# Antibody Fv variants against a Caulobacter anti-anti-sigma factor

The target is an anti-anti-sigma factor from Caulobacter: MGNGLSNISEYTVKLSGSLTVATIAEAYQSLVTGLDRGEPVVVDLDAVVEADLTLAQLLESARRTAAERGQALRLEKPAEGAVLQVLERGGFLDPGDADRVHFWCGEQ

The starting Fv, numbered sequentially along each chain: VH: EVQLVQSGAEVKKPGASVKVSCKASGYTFTAGKMHWVRQAPGQGLEWIGGIAPFDGNTRYRRKFQGRVTMTADTSTSTVYMELSSLRSEDTAVYYCARSIKEYIDYWGQGTLVTVSS VL: DVQVTQSPSSLSASVGDRVTITCRSSQSLEDEFFRNGFSWYLHKPGKAPQLLIYEISNRASGVPDRFSGSGSGTDFTLTISSLQPEDFATYYCMQGYESQYTFGQGTKVEIK

Predicted structure:
């Protein structure tokens, strides 16, 4: 369940379309803007239709950096479709990093 | 208006523990982090640690690890700091302090903890 | 851990003087996603500390424009352009990084 309650504040970063090395700059900027607010951030990937490792690497970097600052960063829903395929091919779902697997896949 | 209201003064003997509360209002409790900062008589401000109420994660200054526990109760918007194995040098005013980003924007009124024989 | 050194430990000045307080962080803290969390606080006896400057140079709400912050890398400065009687206080800098905070030792400003 998302944090939509009135006493819980989250900022949604909605990413969409093709998120590849050629097109990632706008997504990067949206993520930076959201994270710089300091409040918990939710990333919505529902409208992403194409991705490559660039998206996975961006969100992995953001996840680790936010965790070090004590700032919550989560996905609205578990990864699926094109994003999930990229994660599988890239080894991001290796069981050796439980926090990373939880971020991308939610409760196991 | 953001307010941080702390529990009242405490007098403790060496070896005891103290638990100070900080009730937050005027903002979304899980949006920020809460820190504890103390000032001993004649000394500067000293950061003890902090907690993120959203997920309960804590960070403690190394010198306090093993003696301090911070918890958050989101249902009452309250953060607690418990300091154990008290010594006379733990006599200080203890402040809770909110951050949204990497700075403190609001402070509690302070809680005097006196540790004496 | 990040260390922060603040100087001077105390100073005396007259009303109207320009006062400068400096801090040095043990390491330069750059971040791709976040602004530098270097900040300044005012603390008077019997009161809670009060935020003056955040993110190096931004004045907090209600803070008079005679207070300014500057700096980059490891070196940071608080300036009071024209000292007022109400500015008698102890000033602290702080480096925030990765949810850990380090205060400078403090500077007691006394009005002559």

Nothing here has been measured in the laboratory: all structures and effects on binding are a model's predictions.

## CDR-L1 and CDR-H2

Round 1 makes the substitution VL F38L in CDR-L1, where the phenylalanine has no stable contact with the target. The variant comes out ahead in the prediction and becomes the working design. Leucine makes no stable contact either, but the Fv shifts: VH Thr28 leaves target Ile8 and Ser9, and VH Lys33 moves its hydrogen bond from the backbone of target Arg69 to that of Glu68. The benefit is probably indirect, perhaps through how the loop sits.

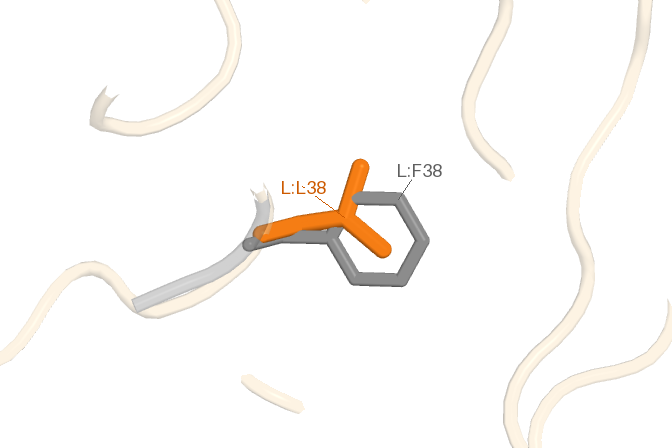
VL F38L, with the old binder laid onto the new pose, the old side chain gray and the new orange; target residues, blue in close-ups, are too distant to be drawn. Here and below, any dashes link polar atoms that lie close in one sampled model; the text goes by what most predictions agree on, which may be fewer bonds.

Round 2 tries VH F54W in CDR-H2, where the ring rests against target Pro40 and Ala72. This is far inferior by the score. The model finds no reliable placement for the complex, which suggests that the site cannot accommodate the larger indole.

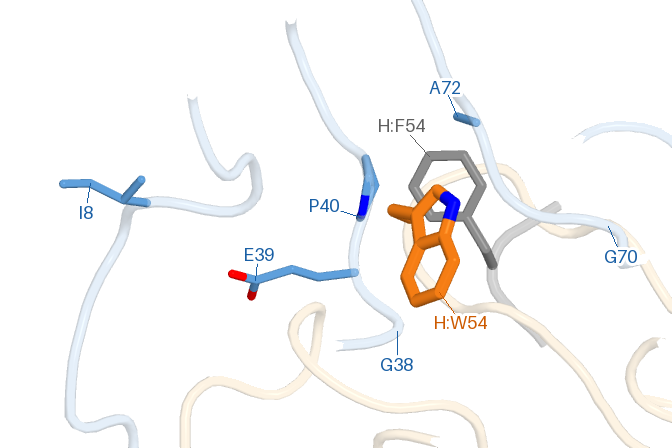
VH F54W, with target residues including Pro40, Gly70 and Ala72.

## CDR-H3 and the light-chain loops

Round 3 combines VH E102Q, VL F33H and VL S99K. VH Glu102 forms a salt bridge with target Arg69, VL Phe33 lies against target Tyr28, Leu58 and Ser61, and VL Ser99 grazes target Glu68. The combination falls far behind in the prediction, with no dependable pose. Removing a negative charge and adding a positive one near target Arg69 could be responsible, as could the more polar ring.

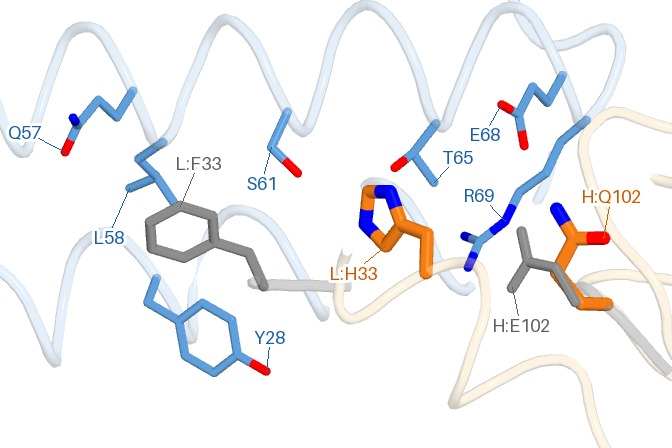
VL F33H and VH E102Q laid onto the earlier design's pose, with target residues including Tyr28, Leu58, Ser61 and Arg69.

Round 4 pairs VH I100K with VL R35G. The isoleucine only brushes target Asp36, Gly38 and Arg69, while the arginine rests on target Thr65 and forms a salt bridge with Glu68, close to Arg64. By the score, the pair is far inferior. The lysine hardly reaches target Asp36, the glycine holds no contact, and the pose shifts. Glycine may also loosen CDR-L1, though either substitution could be at fault.

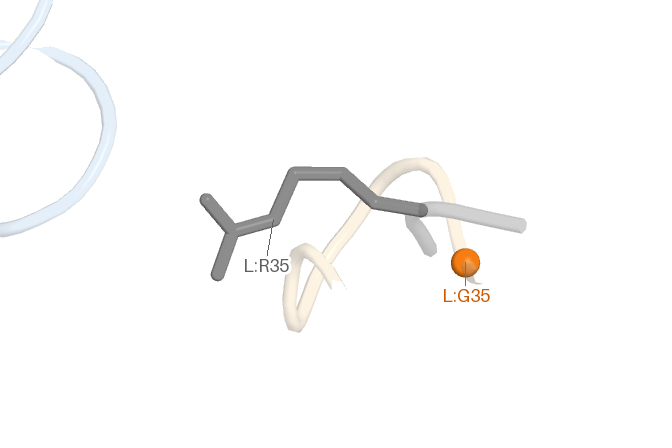
VL R35G, with the old binder laid onto the new pose and no target residue near enough to draw.

Round 5 tests VH K101L alone. The lysine lies against target Asp36 and Arg69, forming a salt bridge with the aspartate. Leucine comes out far behind, and the Fv can no longer be placed with confidence. Pairing with target Asp36 appears to outweigh any repulsion from Arg69.

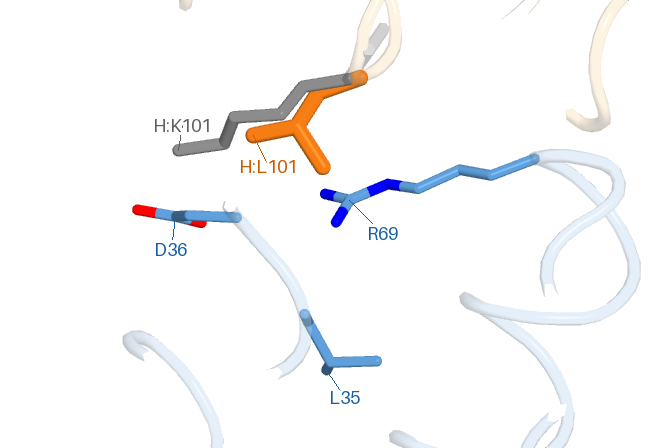
VH K101L laid onto the earlier design's pose, with target Leu35, Asp36 and Arg69.

## Around target Glu68 and Ser61

Round 6 introduces VH A31N and VH K33R in CDR-H1. The alanine touches target Gly38, while the lysine bonds to the backbone of target Glu68 and lies along Arg69 and Gly70. The pair is superior by the score and is carried forward. Asparagine keeps the Gly38 contact, arginine bonds to the backbones of target Ala67 and Glu68, and VH Gly32 gains a backbone hydrogen bond with target Gly70. These bonds may help, but neither substitution is isolated.

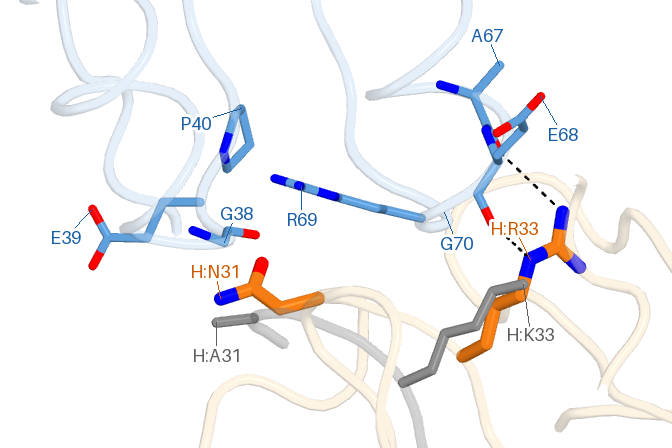
VH K33R and VH A31N, with target residues including Gly38, Ala67, Glu68 and Gly70.

Round 7 restores the lysine with VH R33K and adds VL D31E and VL Q100P. The arginine holds the backbone bonds just described, VL Asp31 scarcely reaches target Ser61, and VL Gln100 has no lasting contact. The variant comes out ahead and becomes the working design. The longer VL Glu31 hydrogen-bonds to target Ser61, VH Lys33 resumes its earlier contacts, and the proline stays off the target. VL Arg35 and VL Ser99 gain hydrogen bonds to target Thr65 and Glu68, respectively. Better light-chain anchoring is a plausible reason, and arginine at VH 33 seems unnecessary.

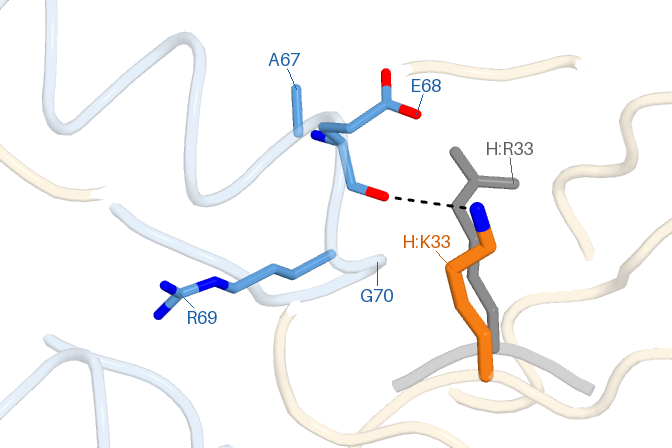
VH R33K, with target Ala67, Glu68, Arg69 and Gly70.

In round 8, VH K33W and VL S99R replace two residues that hydrogen-bond to target Glu68. The prediction puts this variant far behind. Tryptophan touches only target Arg69, arginine bonds to the Glu68 backbone, and VH Asn31 loses target Gly38 and Glu39. Added bulk at either position may push the neighboring loops away.

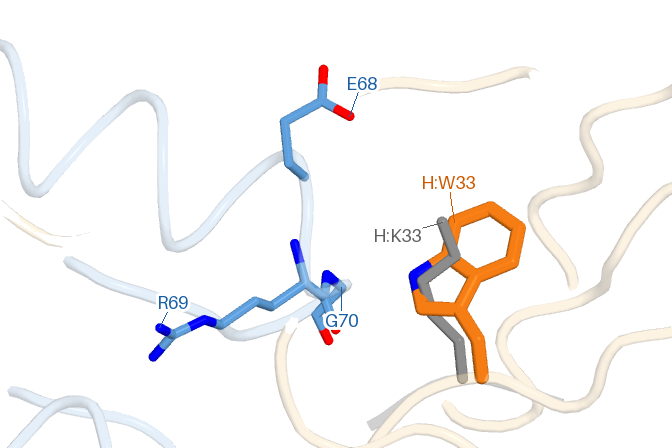
VH K33W, with target Glu68, Arg69 and Gly70.

Round 9 brings together VH I100M, VL F33M and VL S99T. The isoleucine is marginal at the interface, the phenylalanine covers target Tyr28, Leu58 and Ser61, and the serine bonds to target Glu68. The result is about level, so the working design stays. VH Met100 settles on target Gly38, VL Met33 loses packing against target Tyr28 but keeps its backbone bond there, and VL Thr99 bonds to target Glu68 only through its own backbone. Small gains and losses may cancel.

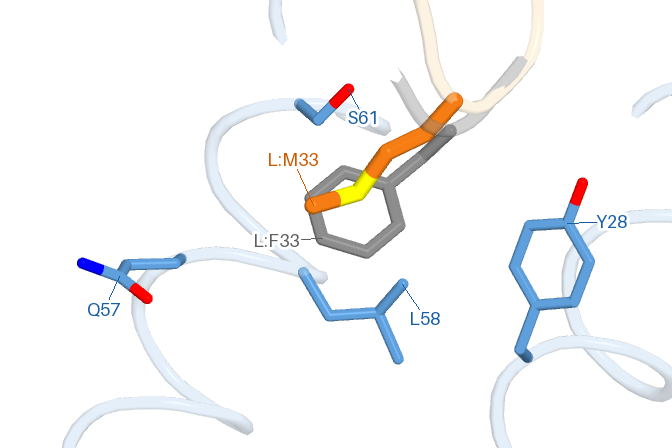
VL F33M, with target Tyr28, Gln57, Leu58 and Ser61.

## VL position 35 and the CDR3 loops

Round 10 makes VH E102T, VL R35Y and VL E98S. VH Glu102 pairs with target Arg69, VL Arg35 lies against target Thr65 and hydrogen-bonds to it, and VL Glu98 skims target Glu68. The set is far inferior by the score. Threonine and serine make only glancing contact, and tyrosine has no steady partner. Losing the salt bridge, the Thr65 bond or both is the likely cost.

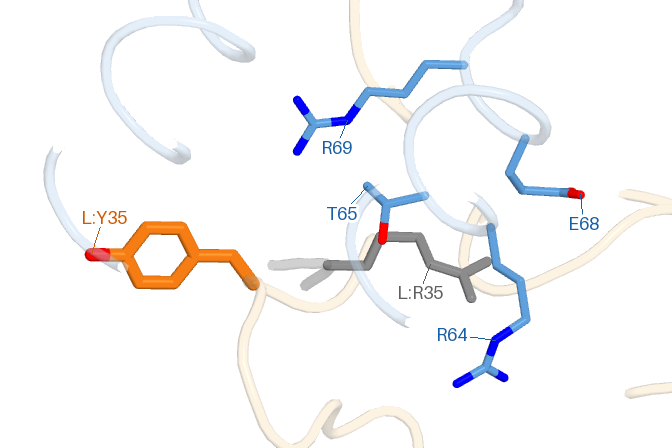
VL R35Y, with target Arg64, Thr65, Glu68 and Arg69.

Round 11 combines VH K101H, VL R35Q and VL Y97H, at positions that respectively pair with target Asp36, bond to Thr65 and graze Glu68. It comes out far behind the working design. VH His101 still touches target Asp36 and Arg69, but a bond to the Asp36 backbone replaces the salt bridge. Neither new VL residue holds a contact. The two lost positive charges may matter more than the retained packing.

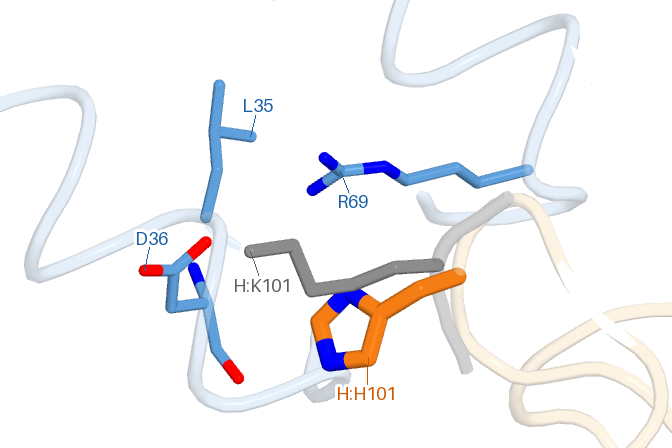
VH K101H, with target Leu35, Asp36 and Arg69.

Round 12 repeats VL R35Q, now with VL S99T and VL Y101M. The arginine bonds to target Thr65 and the serine to Glu68, which the tyrosine only brushes. By the score, this variant is far inferior too. Threonine keeps the serine's bonds, while glutamine and methionine have no stable contacts. Suspicion falls on the loss of VL Arg35, since every variant lacking it fares badly, although it is never changed alone.

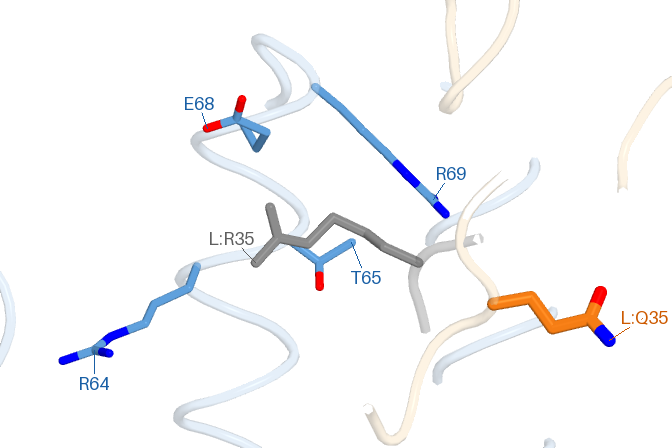
VL R35Q, with target Arg64, Thr65, Glu68 and Arg69.

## CDR-H1, CDR-H2 and the tip of CDR-L1

Round 13 replaces two phenylalanines, with VH F54T and VL F33Y. The first sits on target Pro40 and Ala72, the second on Tyr28, Leu58 and Ser61. The prediction is essentially unchanged, and neither substitution is kept. Tyrosine reproduces the old contacts, whereas threonine merely grazes target Gly70. Either the ring at VH 54 contributes little, or the tyrosine offsets its loss.

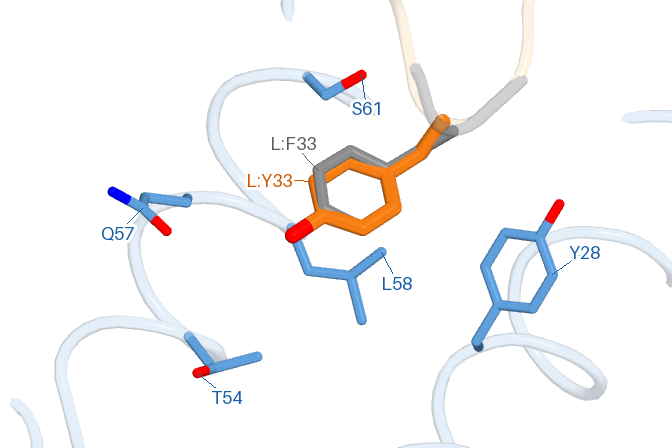
VL F33Y, with target residues including Tyr28, Leu58 and Ser61.

Round 14 isolates VH K33L, removing the lysine that bonds to the target's Glu68 backbone and lies along Arg69 and Gly70. The variant roughly ties with the working design and is not adopted. Leucine preserves the packing without the hydrogen bond, suggesting that fit matters more here than charge.

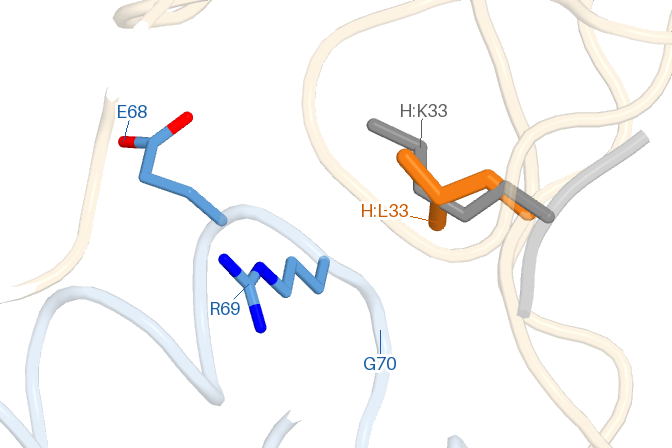
VH K33L, with target Glu68, Arg69 and Gly70.

Round 15 couples VH N31H with VL E31K. The asparagine contacts target Gly38 and Glu39, and the glutamate bonds to target Ser61. This pair comes out behind in the prediction. Histidine keeps the asparagine's contacts, but lysine loses hold of the target. The missing Ser61 bond is the likelier cause, despite a new salt bridge between VL Glu32 and target Arg64.

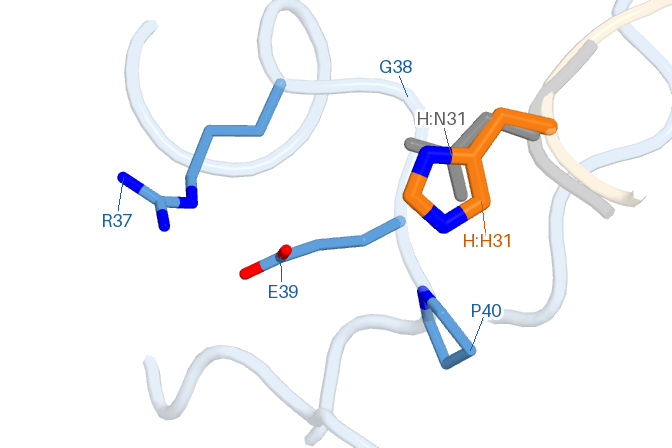
VH N31H, with target Arg37, Gly38, Glu39 and Pro40.

Round 16 tests VL F34I. The phenylalanine nestles among target Tyr28, Leu31, Val32, Leu35, Leu58, Ser61, Ala62 and Thr65, and its backbone bonds to Arg69. The score is about the same, and the working design stands. Isoleucine only skims target Thr65 and Arg69, while VH Gly32 and VL Glu32 gain backbone bonds to target Gly70 and Tyr28, respectively. The contacts do not readily explain why losing so much packing costs so little.

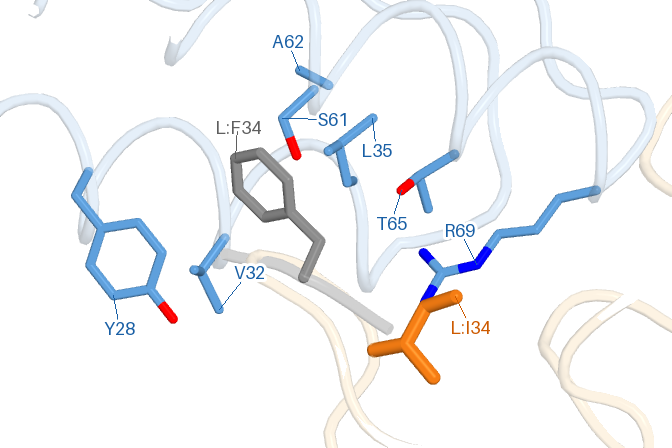
VL F34I, with target residues including Tyr28, Val32, Leu35 and Thr65.

## The whole interface

The best design overall is that of round 7, which carries VH A31N with VL D31E, F38L and Q100P. It comes out far ahead of the start in the prediction, with a confidently modelled interface.

Its sequence is: VH: EVQLVQSGAEVKKPGASVKVSCKASGYTFTNGKMHWVRQAPGQGLEWIGGIAPFDGNTRYRRKFQGRVTMTADTSTSTVYMELSSLRSEDTAVYYCARSIKEYIDYWGQGTLVTVSS VL: DVQVTQSPSSLSASVGDRVTITCRSSQSLEEEFFRNGLSWYLHKPGKAPQLLIYEISNRASGVPDRFSGSGSGTDFTLTISSLQPEDFATYYCMQGYESPYTFGQGTKVEIK

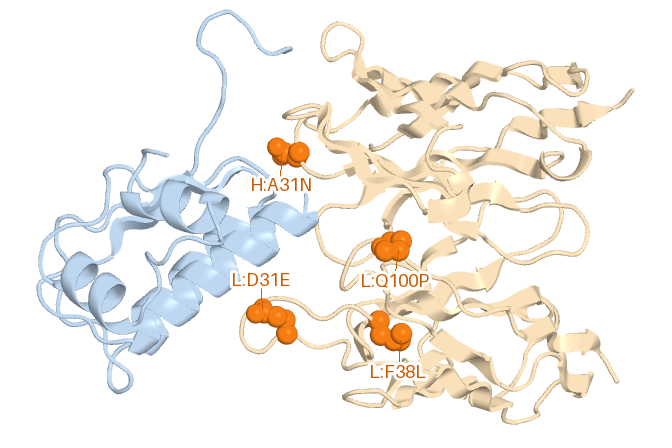
The whole final complex, with the target pale blue, the binder pale orange and the side chains that differ from the start as orange spheres.

The predictions favor a binder that meets the target's polar helical residues with matching partners. The clearest case is lysine at VH 101, opposite target Asp36. Combined substitutions also support arginine at VL 35 for target Thr65, glutamate at VH 102 for target Arg69, and glutamate at VL 31 for target Ser61. Away from direct contact, leucine is preferred to phenylalanine at VL 38.

The packing positions look more forgiving. VL 33 and 34 cover the hydrophobic patch around target Tyr28 and Leu58, and variants with methionine or tyrosine at the first, or isoleucine at the second, hold level. VH 33 accepts lysine or leucine, and VL 99 appears suited to a small serine or threonine beside target Glu68.

The predictions argue against tryptophan at VH 54 and against removing or reversing the charges of the polar partners. With less certainty, because the substitutions come in groups, they also disfavor tryptophan at VH 33 and long basic side chains at VL 99.